How does a protein grip a helical surface where charged, polar and greasy side chains lie side by side? Covering hydrophobic groups is generally favorable, but any charge or polar group covered with them gives up its water and needs a partner. That is the problem posed by this site on the crAss001_48 related protein from Pantoea, and the binder here is a nanobody. All structures and outcomes below are computed predictions, not experimental measurements.

Target sequence, possibly a single domain of the protein: MPNKEIPAHIQRMHEESNELNDKIVKLETFILRNPFFKGLDENKQRLMRQQHDAMQTYSTILSERISLESLA

Starting nanobody: QVQLQESGGGLVQAGGSLRLSCAASGYISSILRMGWYRQAPGKEREFVAAINNFGNTVYADSVKGRFTISRDNAKNTVYLQMNSLKPEDTAVYYCAAVARTRGLEEYWGQGTQVTVSS

Predicted structure:
């Protein structure tokens, strides 16, 4: 077994954070740069912006949880 | 309004290193993420790397392991350390910022040339 310097649950939180931030960048790139976004109806546009807001909040909380767990 | 100023571009031999800087000014409290894109002649602008306010990073597959993005919160500056440079990395590198005001907005720097010779 390789020696793990980071507890497994903290490693999983880092992996979760990386995956989330990849998805955030993809969604925000679509909202900002993809011309098909402006062609969506207004309810779809609103929901995608709200989804981005929720993902940003999740990312913030997850980052704080990682910091807290890394002190213990 | 957010203004972005890139610096650090230049000519370097393959295998070499360069460090790009991007200083943000103006309404910087609205910034959610800063990053780098690049555009080679005749090609579309492509994503390179980004970093958010908490230090979370995202990289394009083509630069993972060679490029590192970092930030200095006190200076409102983001850095791109580029190691093991290849001629294929030759491009104009643009700093970008994603900001939230009423919705998402995007700001760009003027770009800095990076040329990697063989």
């Amino acid at each position: 077994m390789p020696n793990k310097e980071i507890p497994a649950h903290i490693q999983r939180m880092h992996e979760e954070s990386n995956e989330l931030n990849d998805k955030i960048v993809k969604l925000e790139t679509f909202i900002l740069r993809n011309p098909f976004f402006k062609g969506l109806d207004e309810n779809k546009q609103r929901l995608m912006r709200q989804q981005h807001d929720a993902m940003q909040t999740y990312s913030t909380i997850l980052s704080e949880r990682i910091s807290l767990e890394s002190l213990a | 309004q957010v203004q972005l100023q890139e610096s650090g571009g230049g000519l370097v031999q393959a295998g070499g290193s360069l460090r790009l800087s991007c200083a943000a000014s103006g309404y910087i409290s609205s910034i959610l993420r800063m990053g780098w894109y690049r555009q080679a002649p005749g090609k579309e602008r492509e994503f390179v790397a980004a970093i958010n306010n908490f230090g979370n990073t995202v990289y394009a597959d083509s630069v993972k392991g060679r490029f590192t993005i970092s930030r200095d919160n006190a200076k409102n500056t983001v850095y791109l350390q580029m190691n093991s440079l290849k001629p294929e990395d030759t491009a104009v590198y643009y700093c970008a910022a994603v900001a939230r005001t009423r919705g998402l907005e995007e700001y760009w720097g003027q770009g800095t040339q990076v040329t990697v010779s063989s």

Numbering runs sequentially along each chain rather than by an antibody scheme. Every mutation is in the binder, and each mutant is compared with the template, meaning the best design so far.

## Mutant 1

Problem: Evaluate Arg33→Glu in CDR1: is it predicted to be a better binder, a worse binder, or equivalent?

Solution: A far worse binder, by prediction. The binder's Arg33 forms a salt bridge with target Glu28, hydrogen-bonds to Gln56 and lies against Val25. The mutant cannot be placed reliably on the target, plausibly because glutamate turns the attraction to Glu28 into repulsion.

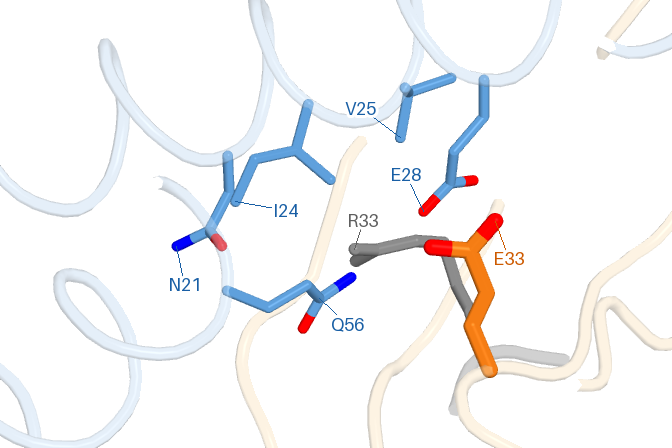
Arg33→Glu near target Val25, Glu28 and Gln56, with the old side chain gray, the new one orange and target residues blue. These views use one predicted model apiece and draw its polar contacts as dashes; only those that persist from model to model count as bonds in the text.

## Mutant 2

Problem: Choose one label for the predicted effect of Arg100→Lys in CDR3: beneficial, detrimental, or neutral.

Solution: Beneficial, and this mutant becomes the template. Arginine and lysine both form a salt bridge with target Asp53, so the contacts do not explain the gain.

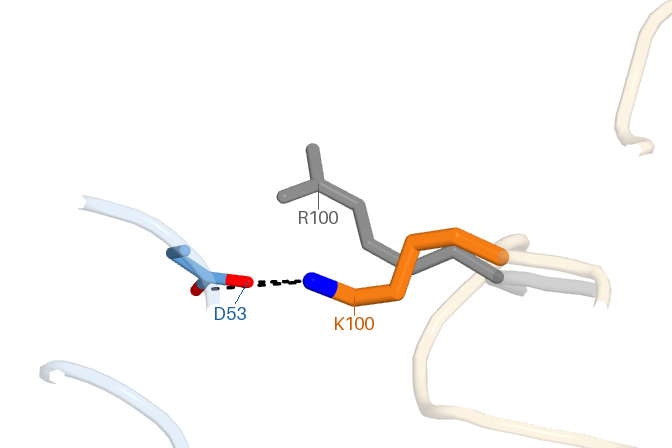
Arg100→Lys beside target Asp53.

## Mutant 3

Problem: True or false: Leu104→Phe in CDR3 is predicted to cost the binder some of its binding.

Solution: True, and the predicted loss is large. Phenylalanine meets the same target residues as leucine: Ile31, Leu32 and His52. Elsewhere, the binder's Glu106 stops packing against target Arg33. The rigid ring may fit this patch poorly and disturb the loop.

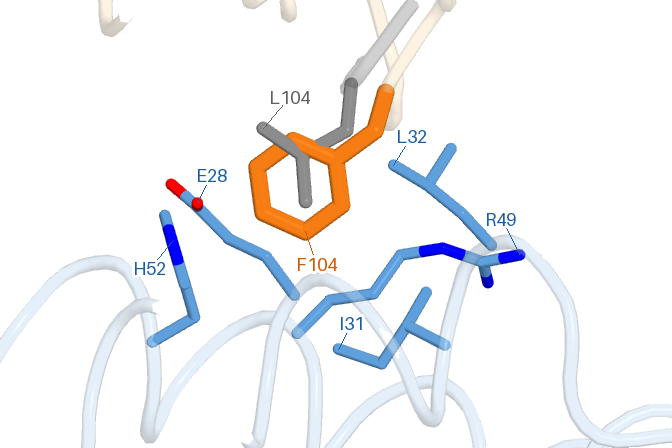
Leu104→Phe among target Ile31, Leu32 and His52.

## Mutant 4

Problem: Does Asn56→Glu in CDR2 affect how the binder is predicted to bind?

Solution: It seems to: predicted binding weakens. Asparagine hydrogen-bonds to target Ser17, Asn21 and Ser63 and rests against Asn21. Glutamate keeps only the bond to Ser17, so it probably brings a charge into this polar patch with too little in return.

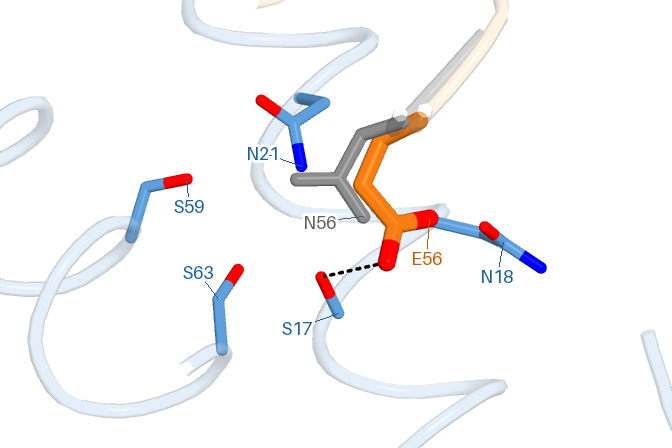
Asn56→Glu near target Ser17, Asn21 and Ser63.

## Mutant 5

Problem: Does the CDR1 variant Leu32→Ile gain or lose predicted affinity?

Solution: Neither; predicted affinity is about the same, and the template stays. The binder's Leu32 only grazes target His52 and Gln56, and isoleucine adds a faint touch on Glu28. The binder's Phe54 slips off target Ser63 at no evident cost. So peripheral a position seems to tolerate a change of branching.

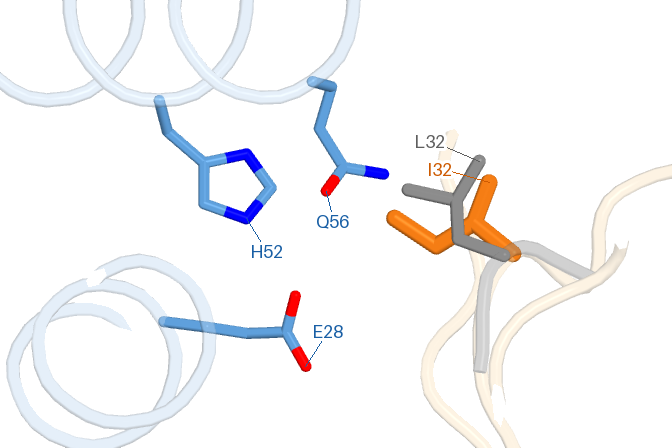
Leu32→Ile near target Glu28, His52 and Gln56.

## Mutant 6

Problem: Evaluate Asn52→Lys in CDR2: better, worse, or equivalent in predicted binding?

Solution: Far worse, as modelled. Asparagine hydrogen-bonds to target Asn21, whereas the lysine mutant yields no trustworthy complex. A long, positive side chain may be hard to accommodate where a short one sat.

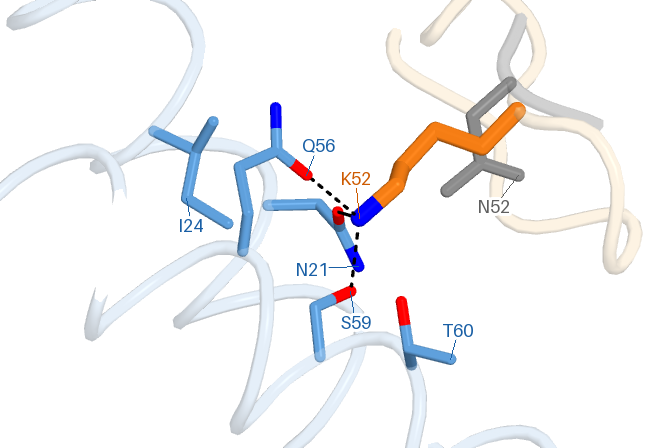
Asn52→Lys near target Asn21, Gln56 and Ser59.

## Mutant 7

Problem: Is Glu106→Lys in CDR3 predicted to be beneficial, detrimental, or neutral?

Solution: Detrimental. Glutamate lies against target Leu32 and Arg33, forming a salt bridge with the latter. Lysine still reaches Leu32 but puts a positive charge near that arginine, and repulsion is the likely cost.

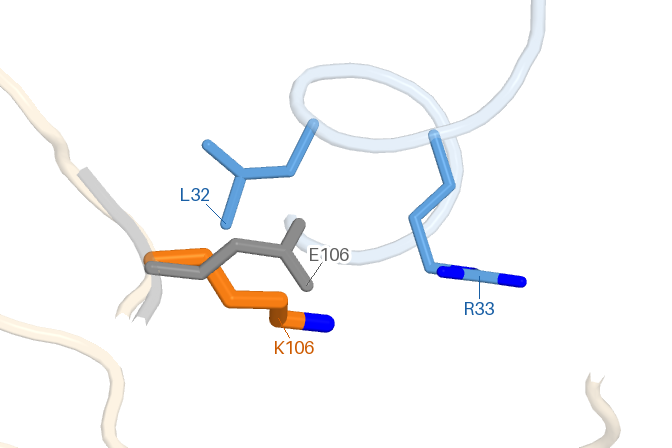
Glu106→Lys beside target Leu32 and Arg33.

## Mutant 8

Problem: True or false: Val58→Phe in CDR2 would reduce predicted binding.

Solution: True; much of the predicted binding is lost. Valine nestles against target Asn21, Asp22 and Val25, while phenylalanine misses Asp22. The binder's Phe47 also leaves target Val25, and its Arg33 loses packing on target Glu28 and the hydrogen bond to Gln56. Although the binder's Phe54 picks up target Ser59, the ring appears to wedge the surfaces apart.

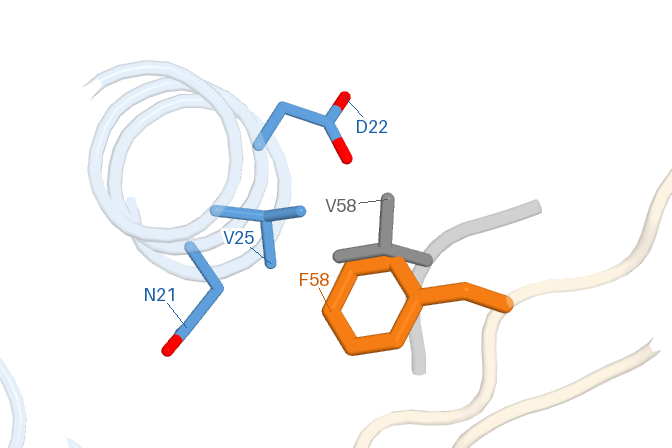
Val58→Phe against target Asn21, Asp22 and Val25.

## Mutant 9

Problem: Does Lys100→Gly in CDR3 change predicted binding?

Solution: It appears to: modelled binding weakens. The salt bridge to target Asp53 disappears, and glycine makes no lasting contact. This suggests that the charge pair is useful, though glycine may also loosen the loop.

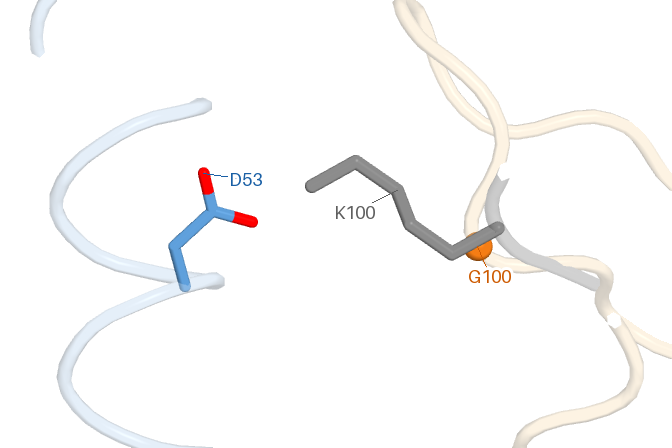
Lys100→Gly beside target Asp53.

## Mutant 10

Problem: Does the CDR1 variant Arg33→Trp gain or lose predicted affinity?

Solution: It loses a great deal of predicted affinity. Arginine's contacts with target Val25, Glu28 and Gln56 give way to a complex too uncertain to interpret. Tryptophan is neutral, so repulsion cannot be the only hazard here; its bulk and inability to form the salt bridge are plausible causes.

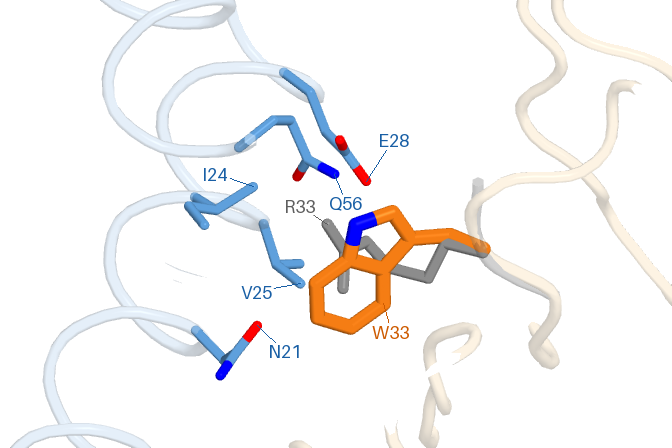
Arg33→Trp laid onto the template's pose, near target Val25, Glu28 and Gln56.

## Mutant 11

Problem: Evaluate Glu106→Met in CDR3: is the predicted binder better, worse, or equivalent?

Solution: Better, making this the new template, which also carries Lys100. Methionine gives up the salt bridge to target Arg33 but still packs against it and Leu32. A flexible, nonpolar chain probably suits the leucine and the arginine's hydrocarbon stem, without the cost of stripping water from a carboxylate.

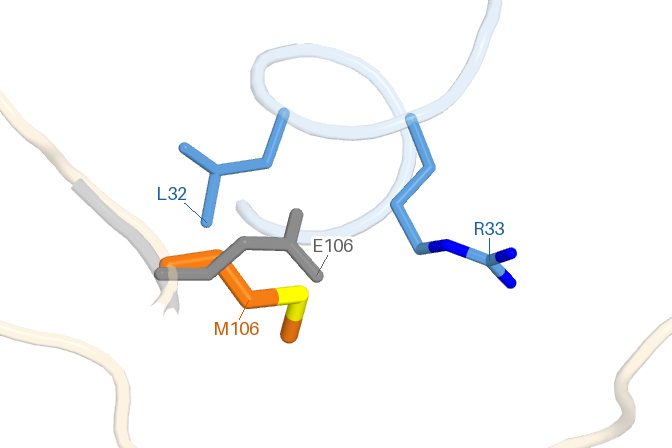
Glu106→Met against target Leu32 and Arg33.

## Mutant 12

Problem: Label the predicted effect of Phe54→Asn in CDR2: beneficial, detrimental, or neutral.

Solution: Neutral, so the template is unchanged. Phenylalanine covers target Thr60 and Ser63, and asparagine only Ser63. The ring apparently earns little on these small, polar residues.

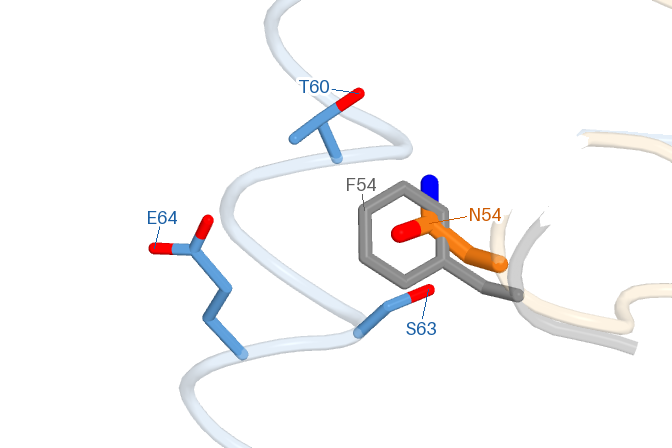
Phe54→Asn near target Thr60, Ser63 and Glu64.

## Mutant 13

Problem: True or false: Glu105→Asp in CDR3 is expected to cost some binding.

Solution: False; predicted binding is retained, and the template stands. Either acid merely brushes target Leu32, so shortening the side chain probably matters little. A new contact between the binder's Phe54 and target Glu64 brings no clear benefit.

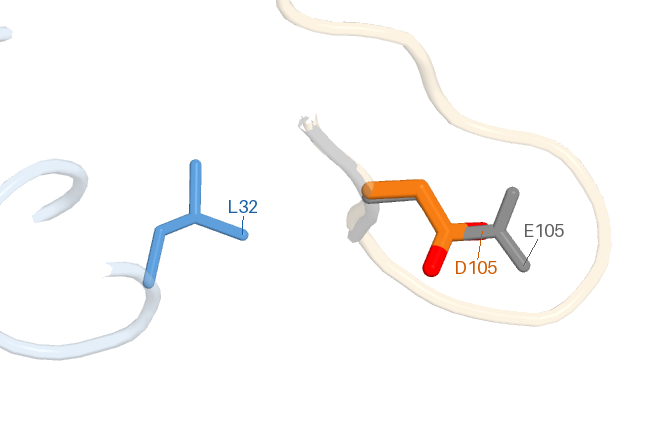
Glu105→Asp near target Leu32.

## Mutant 14

Problem: Does Asn56→Tyr in CDR2 affect predicted binding?

Solution: It doesn't appear to, and the mutation is not kept. Asparagine bonds to target Ser17 and Ser63 and rests on Asn21. Tyrosine instead hydrogen-bonds to His14 and lies against Ser17 and Asn18, while the binder's Val58 loses target Asn21. Unlike glutamate, tyrosine seems to replace what it removes.

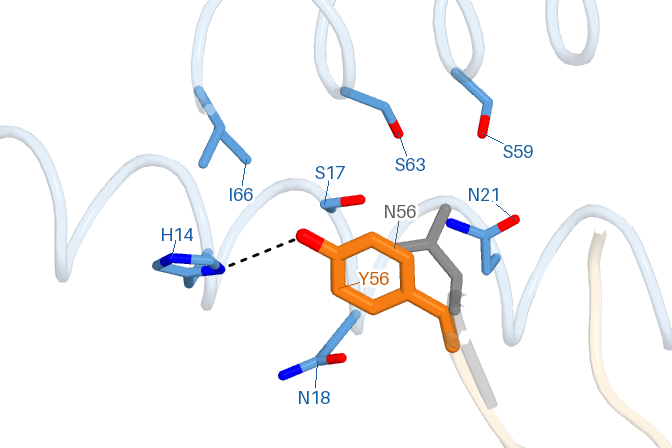
Asn56→Tyr near target His14, Ser17, Asn18, Asn21 and Ser63.

## Mutant 15

Problem: Does the CDR1 variant Arg33→Asn gain or lose modelled affinity?

Solution: It loses modelled affinity. Asparagine hydrogen-bonds to target Glu28 but lacks arginine's salt bridge, packing and bond to Gln56. The binder's Asn56 also trades its bond to target Ser63 for one to Asn18. The loss is milder than with glutamate or tryptophan, perhaps because Glu28 still has a partner.

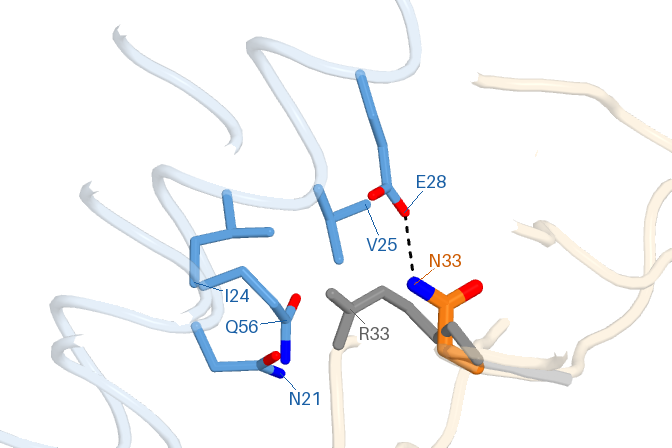
Arg33→Asn near target Val25, Glu28 and Gln56.

## Mutant 16

Problem: Evaluate Asn52→Asp in CDR2: better, worse, or equivalent by prediction?

Solution: A better predicted binder, so Asp52 joins Lys100 and Met106 in the template. By this stage Asn52 makes only glancing contact with target Asn21 and Ser59, as does aspartate, leaving the gain unexplained by the contacts. Together with the lysine mutant, it hints at a preference for a short, acidic side chain.

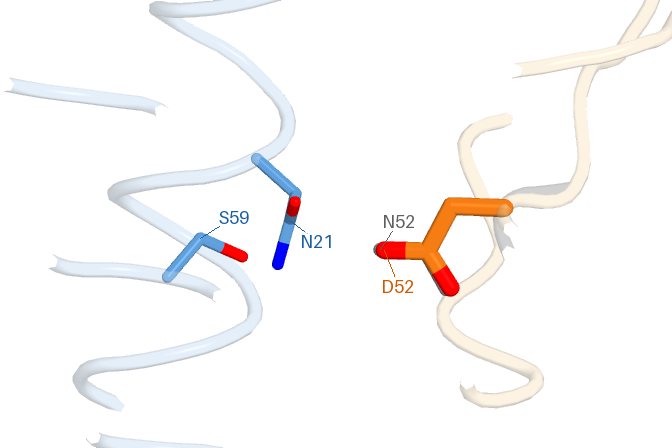
Asn52→Asp near target Asn21 and Ser59.

## Mutant 17

Problem: Is the predicted effect of Val58→Tyr in CDR2 beneficial, detrimental, or neutral?

Solution: Strongly detrimental. Tyrosine keeps valine's contacts with target Asn21 and Val25 but not Asp22. The binder's Phe47 comes off target Val25, and its Asn56 off Asn21. The binder's Arg45 moves away from the like charge of target Arg33, but any relief is evidently too little. Again, a ring seems too large here.

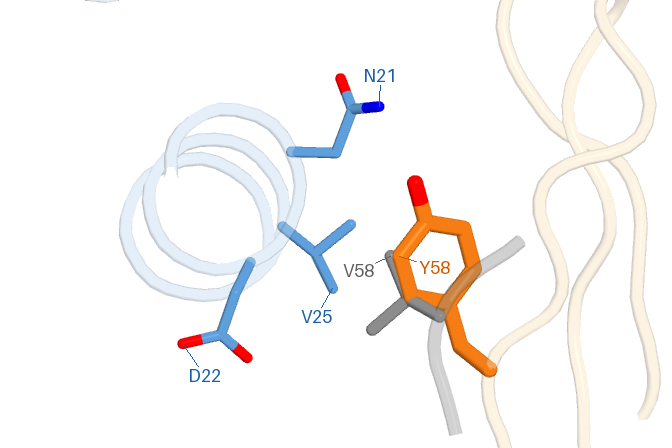
Val58→Tyr against target Asn21, Asp22 and Val25.

## Mutant 18

Problem: True or false: on the current template, Val58→Phe in CDR2 is predicted to cost binding.

Solution: True, predicted binding is lost, though less severely than before. Phenylalanine again holds target Asn21 and Val25 but misses Asp22, and the binder's Phe47 again leaves Val25. The binder's Arg45 withdraws from target Arg33, losing a backbone hydrogen bond along with the like-charge contact. The apparent crowding thus persists in a different background.

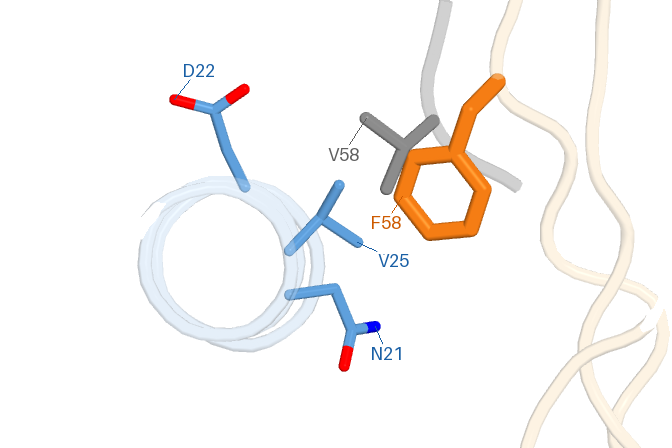
Val58→Phe near target Asn21, Asp22 and Val25.

## Mutant 19

Problem: Does Met106→Tyr in CDR3 alter predicted binding?

Solution: It seems to: computed binding weakens. Methionine lies on target Leu32 and Arg33, whereas tyrosine leaves Arg33 to pack on Ile31, Leu32 and His52, hydrogen-bonding to the histidine. The framework shifts too. The binder's Tyr37 moves from target Arg33 to Thr29 and Leu32, its Arg45 loses the backbone bond and like-charge contact with that arginine, and its Glu44 forms a salt bridge there instead. The new contacts apparently do not repay the rearrangement.

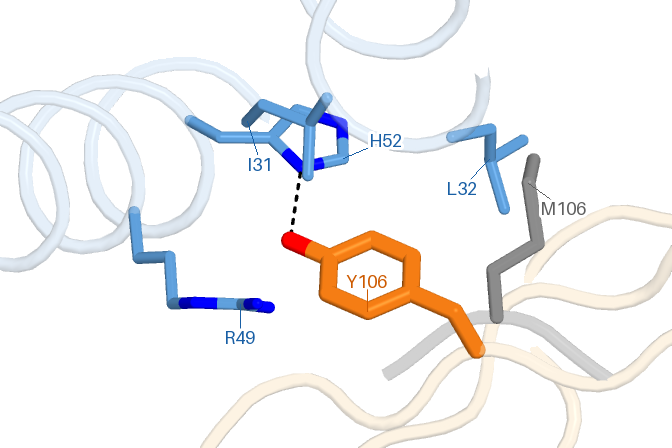
Met106→Tyr, with the old binder laid onto the new pose, near target Ile31, Leu32 and His52.

## What this target wants

The best design is mutant 16, carrying Asn52→Asp/Arg100→Lys/Glu106→Met. It is predicted to bind far better than the starting nanobody, and its interface is modelled with confidence.

Final sequence: QVQLQESGGGLVQAGGSLRLSCAASGYISSILRMGWYRQAPGKEREFVAAIDNFGNTVYADSVKGRFTISRDNAKNTVYLQMNSLKPEDTAVYYCAAVAKTRGLEMYWGQGTQVTVSS

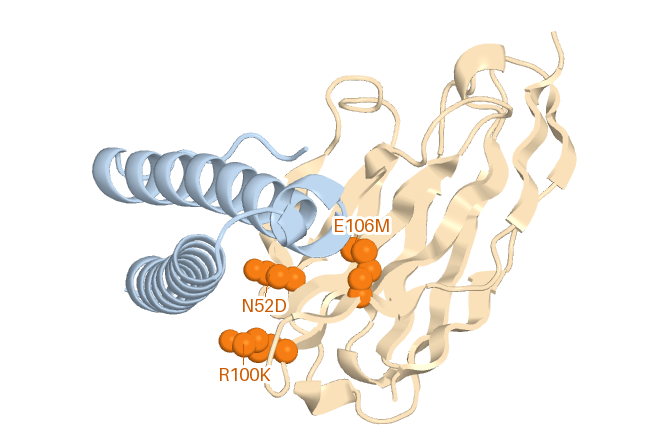
The final complex, with the target pale blue, the binder pale orange and the side chains that differ from the start as orange spheres.

The predictions favor positive partners for two of the target's acids: arginine at binder position 33 for Glu28, and lysine, ahead of arginine, at 100 for Asp53. They also favor nonpolar side chains of modest size: valine at 58 against target Val25, leucine at 104 against Ile31, Leu32 and His52, and methionine at 106 against Leu32 and Arg33. Aspartate is preferred at binder position 52, for unclear reasons. The binder's Tyr37, Arg45, Phe47, Val98 and Trp108 also make contact, but none is tested by mutation.

Binder positions 32, 54 and 105 tolerate the substitutions tried, and 56 accepts asparagine or tyrosine. The predictions argue against replacing the binder's Arg33, stripping the side chain from 100, putting lysine at 52 or 106 or glutamate at 56, and placing aromatic rings at 58, 104 or 106.